The target is a bacterial helix-turn-helix domain-containing protein, possibly one domain of it: MTNSDDKGSDKPFLNTVEAAAWLRLTKNTLEKMRVNGRGPAYRKHGRYVRYHIEDLIEYSQANKRRSTSDAD

The starting binder is an antibody Fv: VH: EVQLVESGGGLVQPGGSLRLSCVASGLTLDNALVSWVRQAPGKGLEWVSAIMDYEDTIYYSDSVKGRFTISRDSSMNTLYLQMDSLRVEDTAVYFCARNRDYDDENPLLFFASLKYWGQGTLVTVSS VL: QSVVTQPPSVSAAPGQKVTISCSGGSFDLGRSGVSWYQQLPGTAPKLLIYDNNKRPSGIPDRFSGSKSGTSATLDITGLQTGDEADYYCGTWDLYYLRYVFGGGTKLTVL

Predicted starting complex, target first:
Amino acid sequence: MTNSDDKGSDKPFLNTVEAAAWLRLTKNTLEKMRVNGRGPAYRKHGRYVRYHIEDLIEYSQANKRRSTSDAD
Amino acid sequence: EVQLVESGGGLVQPGGSLRLSCVASGLTLDNALVSWVRQAPGKGLEWVSAIMDYEDTIYYSDSVKGRFTISRDSSMNTLYLQMDSLRVEDTAVYFCARNRDYDDENPLLFFASLKYWGQGTLVTVSS
Amino acid sequence: QSVVTQPPSVSAAPGQKVTISCSGGSFDLGRSGVSWYQQLPGTAPKLLIYDNNKRPSGIPDRFSGSKSGTSATLDITGLQTGDEADYYCGTWDLYYLRYVFGGGTKLTVL
Repeated sequence: MTNSDDKGSDKPFLNTVEAAAWLRLTKNTLEKMRVNGRGPAYRKHGRYVRYHIEDLIEYSQANKRRSTSDAD
Repeated sequence: EVQLVESGGGLVQPGGSLRLSCVASGLTLDNALVSWVRQAPGKGLEWVSAIMDYEDTIYYSDSVKGRFTISRDSSMNTLYLQMDSLRVEDTAVYFCARNRDYDDENPLLFFASLKYWGQGTLVTVSS
Repeated sequence: QSVVTQPPSVSAAPGQKVTISCSGGSFDLGRSGVSWYQQLPGTAPKLLIYDNNKRPSGIPDRFSGSKSGTSATLDITGLQTGDEADYYCGTWDLYYLRYVFGGGTKLTVL
């Protein structure tokens, strides 16, 4: 199985391990956030969860504003 | 003692095929990102492909996509590279590499740090 | 396409310091930690520095790394003839989901 995702798309979709790495979280932490209705927006591609890079950026920006004095 | 041992290299004609193996001992390839990296004679390192078992995730460089197939066998603790439609420019020493274990303090190390290396196996594609 | 640039060669005398650069240009090295690899003649690469400035066990502290902006640097002090090798930086491109090496730097100890 190659990673044959369309490179012609502007931004890649990331699996949970890749998205967690982007956010400096563990895979398990990001999964828990998803179950609890927290964290970045995600999508379903068939049976797989996928994150778009733009949604990770948006999540980080929202948390930056809330966390100017927050020690997460 | 951690070891990665590649085998399966040899001399092959253009258009031919070879299958490389990398057997790991002293560590598991499960739950790890495992890569093939090649080096043409007198040239730099070129990353070829990587695989992890999470959602059967596989990555290829553009130079080999469609011609090479990476796979692994957990029971044999072995990484494979099936190379088809070989070209002269595929001539290289092929190294097996395993990334650092997942690190909660810096998850990017899982992707960015090639910690363990084999000694390589030579593939020569020549008429 | 992302390109990571290194000087093709550097040289210095035994006991001196050398600096090897690694530049991403438009490729943002800031998202990923930079690793450095040493390849002695006829051998496999060895991880020398990871996460920009950290040393694996067994790597002497005369090897140090740093990153600033889109560039990374490997410093080698107290040069020894045994340091004569090729040096590569590398990192993961999280946007294109691929590993990228610099072109390599040949260190000659004169």

The site centres on the target's helical residues T16 to W22, extending through R24 to N28 and flanked by N15, Y48 and R50. Initially, CDR-H2 reaches N15, E18 and R50, CDR-H3 covers V17 and A21, and CDR-L3 meets K11 and W22. Binder residues are labelled heavy or light and numbered sequentially along each chain; unlabelled residues are the target's. Every structure and binding effect here is computed, not measured.

## Mutant 1

The heavy I58T mutant, modelled with the target, is seemingly a stronger binder than the start. In CDR-H2, isoleucine has no lasting target contact, and the smaller, polar threonine only grazes S4, which hardly explains the gain. The change is carried forward.

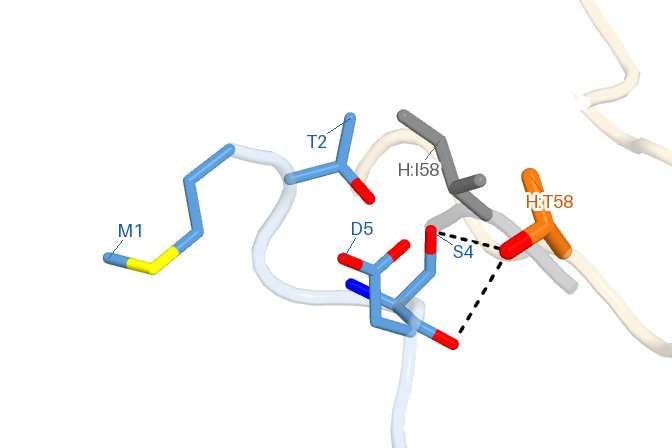
Heavy I58T near target S4 and D5, with the old side chain gray, the new one orange and target residues blue. In every panel, a dashed line is a polar contact in that particular model; a bond that most other predictions lack is treated as absent in the text.

## Mutant 2

For heavy P107V + light L97K, the predicted call is better. In CDR-L3, leucine merely rests against E18. Lysine keeps that packing, adds a salt bridge, touches L14 and hydrogen-bonds to the F13 backbone, a natural fit beside an acidic side chain. In CDR-H3, heavy 107 trades R24 for V17.

The binder shifts, bringing light G30 and light D51 to R24, while heavy Y102 and heavy D104 leave T26 and the hydrogen bond to K27 breaks. Neither change can be credited alone, and both enter the running best.

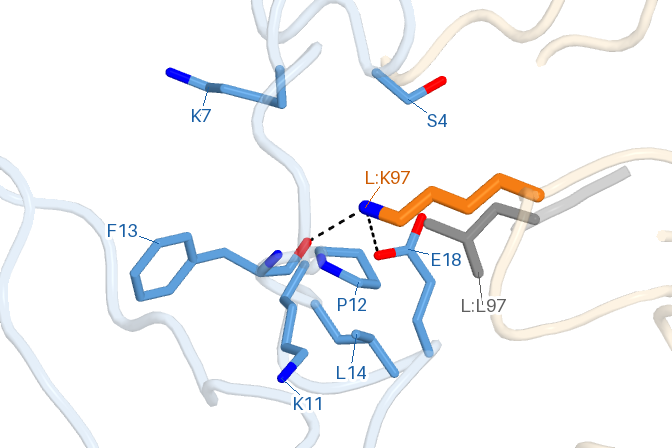
Light L97K beside target F13, L14 and E18.

## Mutant 3

The computed verdict on heavy N106D + heavy V107A + light G33V + light Y96K is a gain. Where asparagine only brushes R24, heavy D106 forms a salt bridge. Heavy A107 leaves V17 for A20 and A21, and its backbone hydrogen-bonds to that of L25, perhaps because a small side chain lets the loop approach.

Light 33 still skims R24, and light 96 remains unengaged. The pose moves, costing the R24 bonds of light G30 and light D51. All four changes are kept.

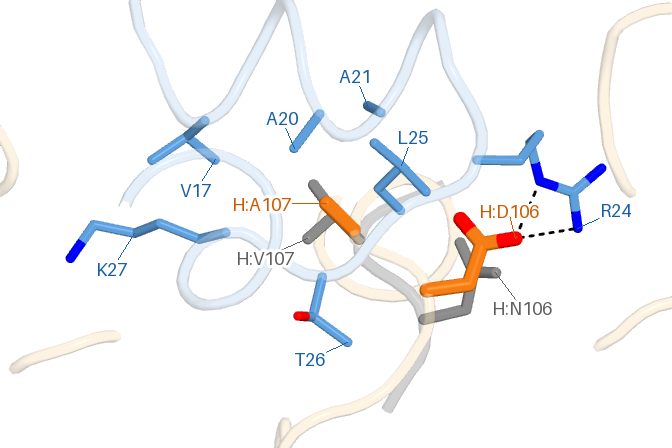
Heavy V107A + heavy N106D with target A20, A21, R24 and L25.

## Mutant 4

In the model, heavy L29F + heavy F110W appears to bind far more weakly than the running best. Heavy 29, in CDR-H1, has no steady contact either way. At heavy 110, tryptophan presses on V17, which phenylalanine only grazes, but the binder shifts: heavy D106 loses R24 and heavy A107 loses A20. Added bulk may displace CDR-H3. Both changes are dropped.

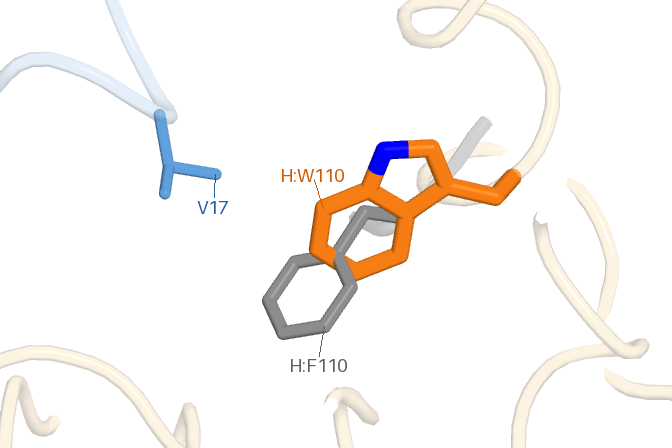
Heavy F110W next to target V17.

## Mutant 5

For heavy Y59R + heavy A107T + heavy L108P + light R98K, the prediction is far worse. No reliable pose emerges, so only the old contacts offer clues. Heavy Y59 hydrogen-bonds to E18, heavy A107 fits against A20 and A21, and heavy L108 covers A21 and R24; light R98 has no stable partner. A branched threonine followed by proline could distort CDR-H3, though losing the tyrosine may matter as much. The running best stands.

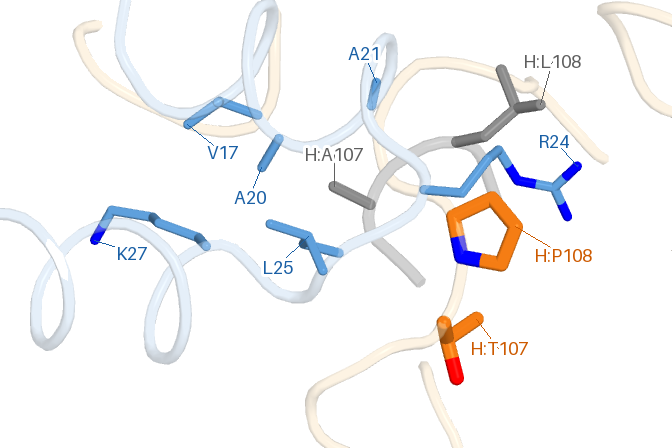
Heavy A107T + heavy L108P laid onto the earlier pose, near target A20, A21 and R24.

## Mutant 6

The verdict on heavy D56G + heavy Y59T + heavy D106Y + heavy A107L is a large predicted loss. The complex cannot be modelled with confidence. Heavy D56 has no steady contact to lose, but threonine is probably too short to replace tyrosine at E18. Tyrosine at heavy 106 lacks the charge that pairs with R24, and leucine may crowd alanine's place on the helix. None is kept.

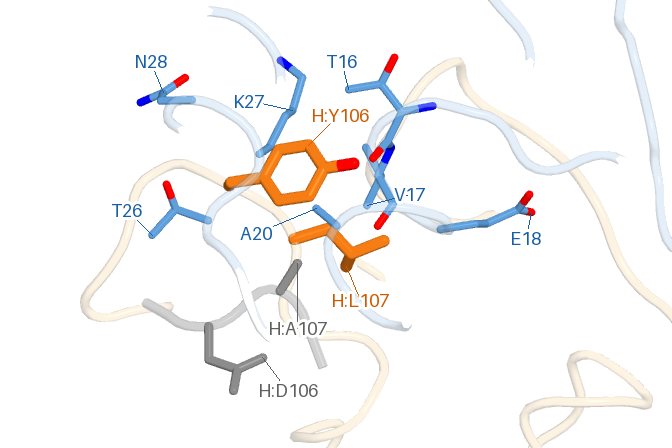
Heavy A107L + heavy D106Y superposed on the earlier pose, with target V17, A20, T26 and K27.

## Mutant 7

Modelled in complex, light V33I + light K96Y seems to bind about as well as the running best. Isoleucine in CDR-L1 firms up valine's slight touch on R24, and tyrosine leans on K11 where lysine has no lasting contact. Heavy F111 meanwhile loses its packing against E18, possibly offsetting these additions. The running best is unchanged.

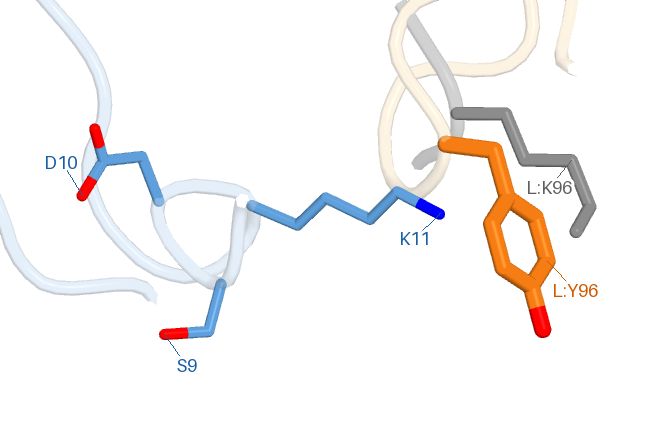
Light K96Y near target S9, D10 and K11.

## Mutant 8

For heavy Y54F + heavy D56Y + light K97R + light R98L, the computed call is far worse. Without its hydroxyl, heavy 54 retains V17 but loses N15 and K27. Arginine at light 97 preserves the E18 salt bridge and touches L14, yet lacks lysine's bond to the F13 backbone. Light 98 stays unengaged.

In the shifted pose, heavy Y56 gains Y48 and heavy Y102 gains K27, apparently too little compensation. The mutant is set aside.

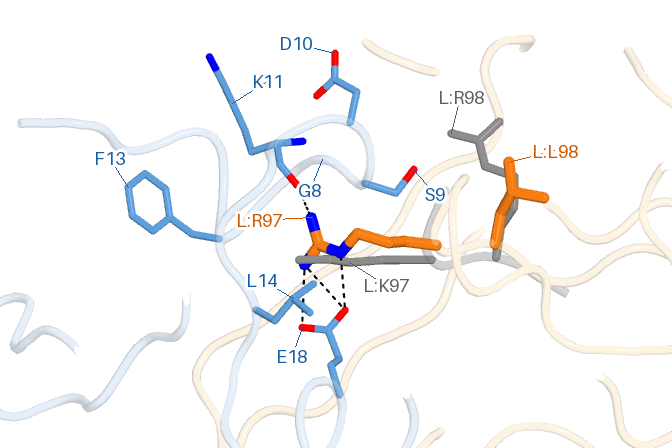
Light K97R + light R98L with target F13, L14 and E18.

## Mutant 9

Light L94R + light Y95W registers a large predicted loss, with no dependable placement on the target. Light L94 ordinarily lies against A21 and W22, a nonpolar patch that probably suits arginine poorly. Light Y95 only skims K11 and W22, and a larger ring may not fit there. Neither change is retained.

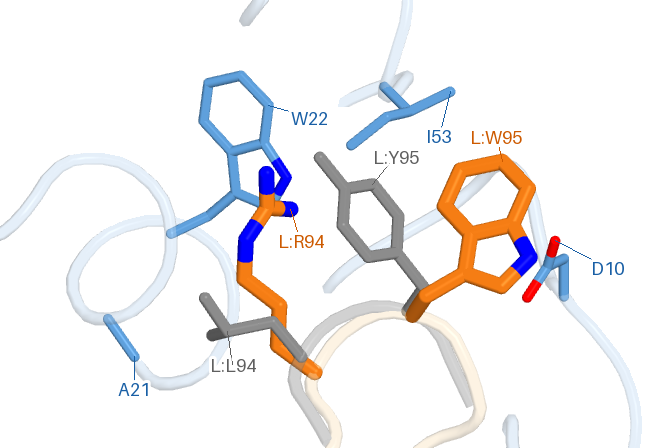
Light L94R + light Y95W laid onto the earlier pose, beside target A21, W22 and I53.

## Mutant 10

The heavy T57S + light K96D mutant is, as modelled, a much weaker binder. Serine keeps threonine's hydrogen bond to N15, and aspartate gives the previously idle light 96 a salt bridge to K11. However, the binder moves, parting heavy D106 from R24 and heavy A107 from A20. The new charge pair may pull it away from more useful contacts, although the changes are not tested separately. Both are discarded.

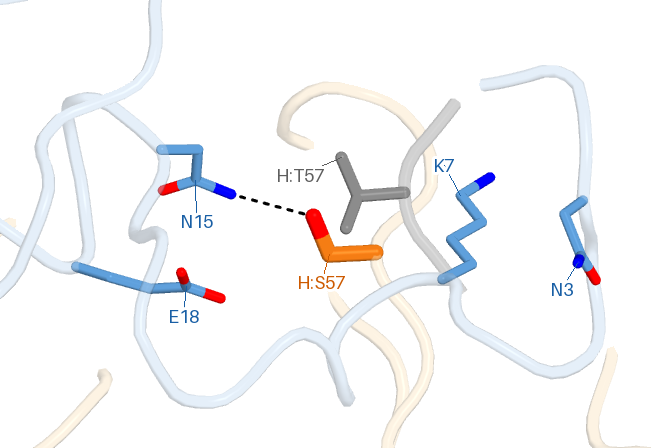
Heavy T57S near target N15 and E18.

## Mutant 11

For heavy Y54N + heavy L108F + heavy F111D + light Y95N, the predicted call is far worse, and the pose is uncertain. Heavy F111 covers V17, E18 and A21, so aspartate would remove a nonpolar surface and set like charges together. The asparagines give up the ring against N15, V17 and K27 and the ring grazing K11 and W22, while heavy 108 grows beside A21 and R24. The blame cannot be apportioned, and the running best stays.

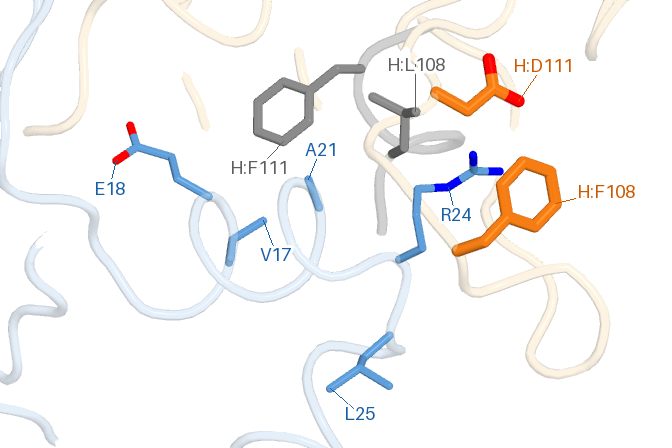
Heavy L108F + heavy F111D overlaid on the earlier pose, with target V17, E18, A21 and R24.

## Mutant 12

The computed verdict on heavy T57Y + heavy L108I is a large loss, without a trustworthy complex. Tyrosine is probably too long to reproduce threonine's hydrogen bond to N15. Isoleucine branches nearer the backbone than leucine and may sit differently against A21 and R24. The pair is dropped.

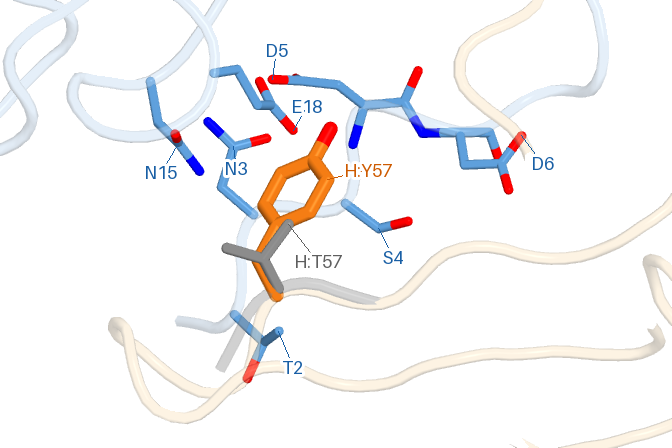
Heavy T57Y laid onto the earlier pose, near target D6, N15 and E18.

## Mutant 13

Heavy E55P + heavy T58S is predicted to bind far more weakly, and its position on the target is unresolved. Heavy E55 lies against Y48 and pairs with R50; proline removes that charge and constrains the CDR-H2 backbone. This seems the likelier cause, since heavy T58 only brushes D6. Neither change goes forward.

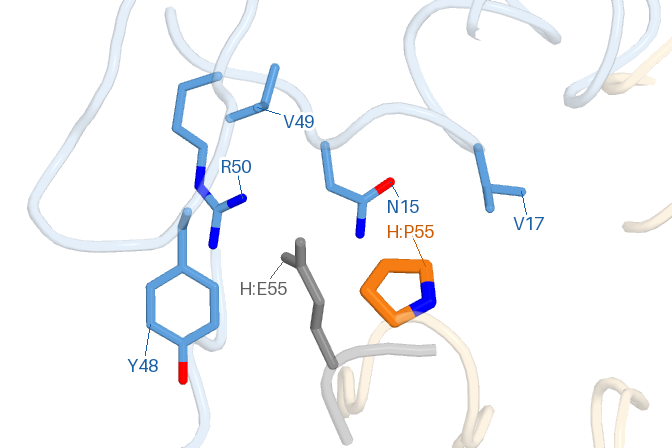
Heavy E55P superposed on the earlier pose, with target Y48 and R50.

## Mutant 14

For heavy D106N + light K97L, the prediction is worse. Both changes restore starting residues, and both still pack: asparagine against R24 and L25, leucine against L14 and E18. Gone are the salt bridges to R24 and E18 and the hydrogen bond to F13, which suggests that these polar links together supply something packing does not. The charged residues remain in the running best.

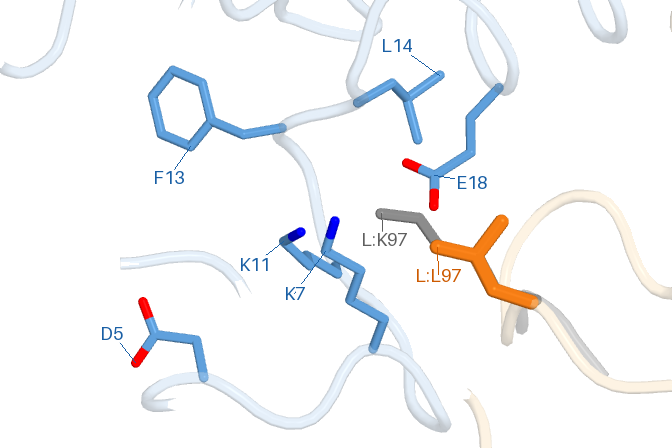
Light K97L beside target F13, L14 and E18.

## Mutant 15

Heavy N99G alone brings a large computed loss. Neither residue holds a target contact, and heavy Y102 even gains packing against V17 and K27, so the contacts do not explain the result. Glycine may loosen the base of CDR-H3. Asparagine is retained.

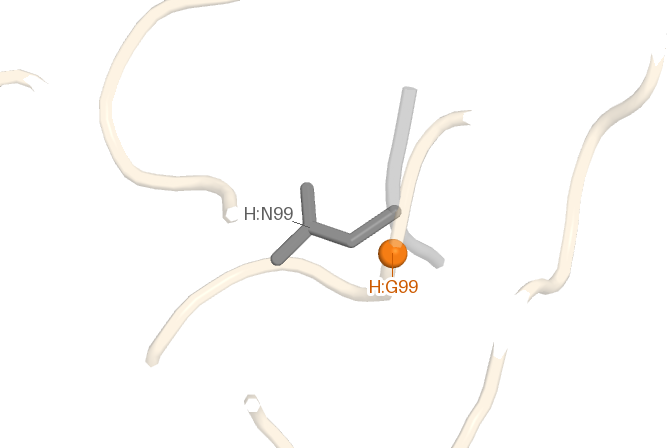
Heavy N99G, with no target residue close enough to draw.

## Mutant 16

Modelled with the target, heavy T57V + heavy Y102R + light R31L + light L94T seems a far weaker binder, with no convincing pose. Valine lacks the hydroxyl available to bond with N15, and leucine cannot stand in for arginine as a side-chain donor to the W22 backbone. Threonine offers A21 and W22 less nonpolar surface. At heavy 102, arginine replaces a faint touch on T26 and K27 with possible repulsion. The mutant is not kept.

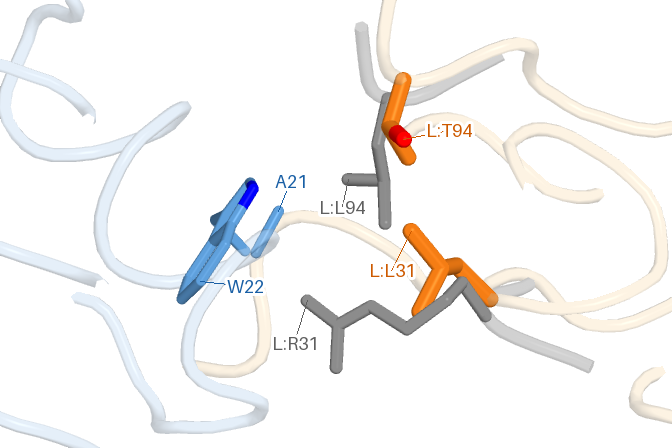
Light L94T + light R31L laid onto the earlier pose, beside target A21 and W22.

## The resulting design

The overall best is mutant 3, carrying heavy I58T + heavy N106D + heavy P107A + light G33V + light Y96K + light L97K relative to the start. It is predicted to be a far better binder, with moderate confidence in its interface.

Its sequence is: VH: EVQLVESGGGLVQPGGSLRLSCVASGLTLDNALVSWVRQAPGKGLEWVSAIMDYEDTTYYSDSVKGRFTISRDSSMNTLYLQMDSLRVEDTAVYFCARNRDYDDEDALLFFASLKYWGQGTLVTVSS VL: QSVVTQPPSVSAAPGQKVTISCSGGSFDLGRSVVSWYQQLPGTAPKLLIYDNNKRPSGIPDRFSGSKSGTSATLDITGLQTGDEADYYCGTWDLYKKRYVFGGGTKLTVL

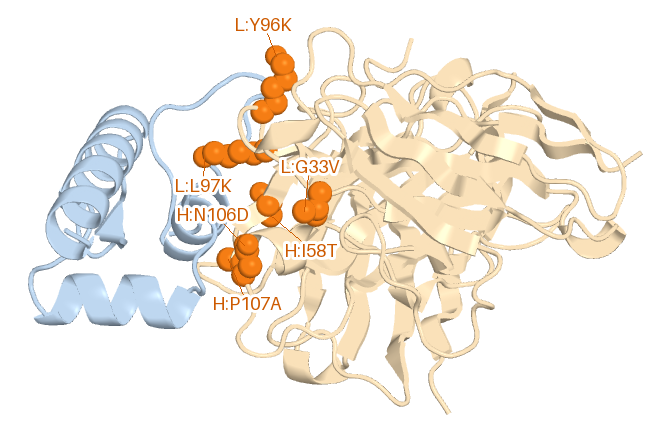
The final complex, with the target pale blue, the binder pale orange and side chains that differ from the start as orange spheres.

## What the target wants

The predictions favor a nonpolar centre bordered by matched charges. Heavy M52, heavy Y54, heavy L108, heavy F111 and light L94 supply hydrophobic or aromatic cover across V17, A21 and W22. A small residue at heavy 107 suits the close approach to A20 and the L25 backbone.

Around that centre, the favored design places acids at heavy 106 and heavy 55, facing R24 and R50, and lysine at light 97, reaching both E18 and the F13 backbone. Hydrogen bonds run from heavy T57 to N15, heavy Y59 to E18 and light R31 to the W22 backbone.

Because most changes come in groups, these preferences are inferences. The predictions argue against charge on the nonpolar patch, extra bulk at heavy 57, 107 or 110, proline at heavy 55 or 108, and glycine at heavy 99. They also disfavor new contacts that come at the cost of CDR-H3's hold on A20 and R24.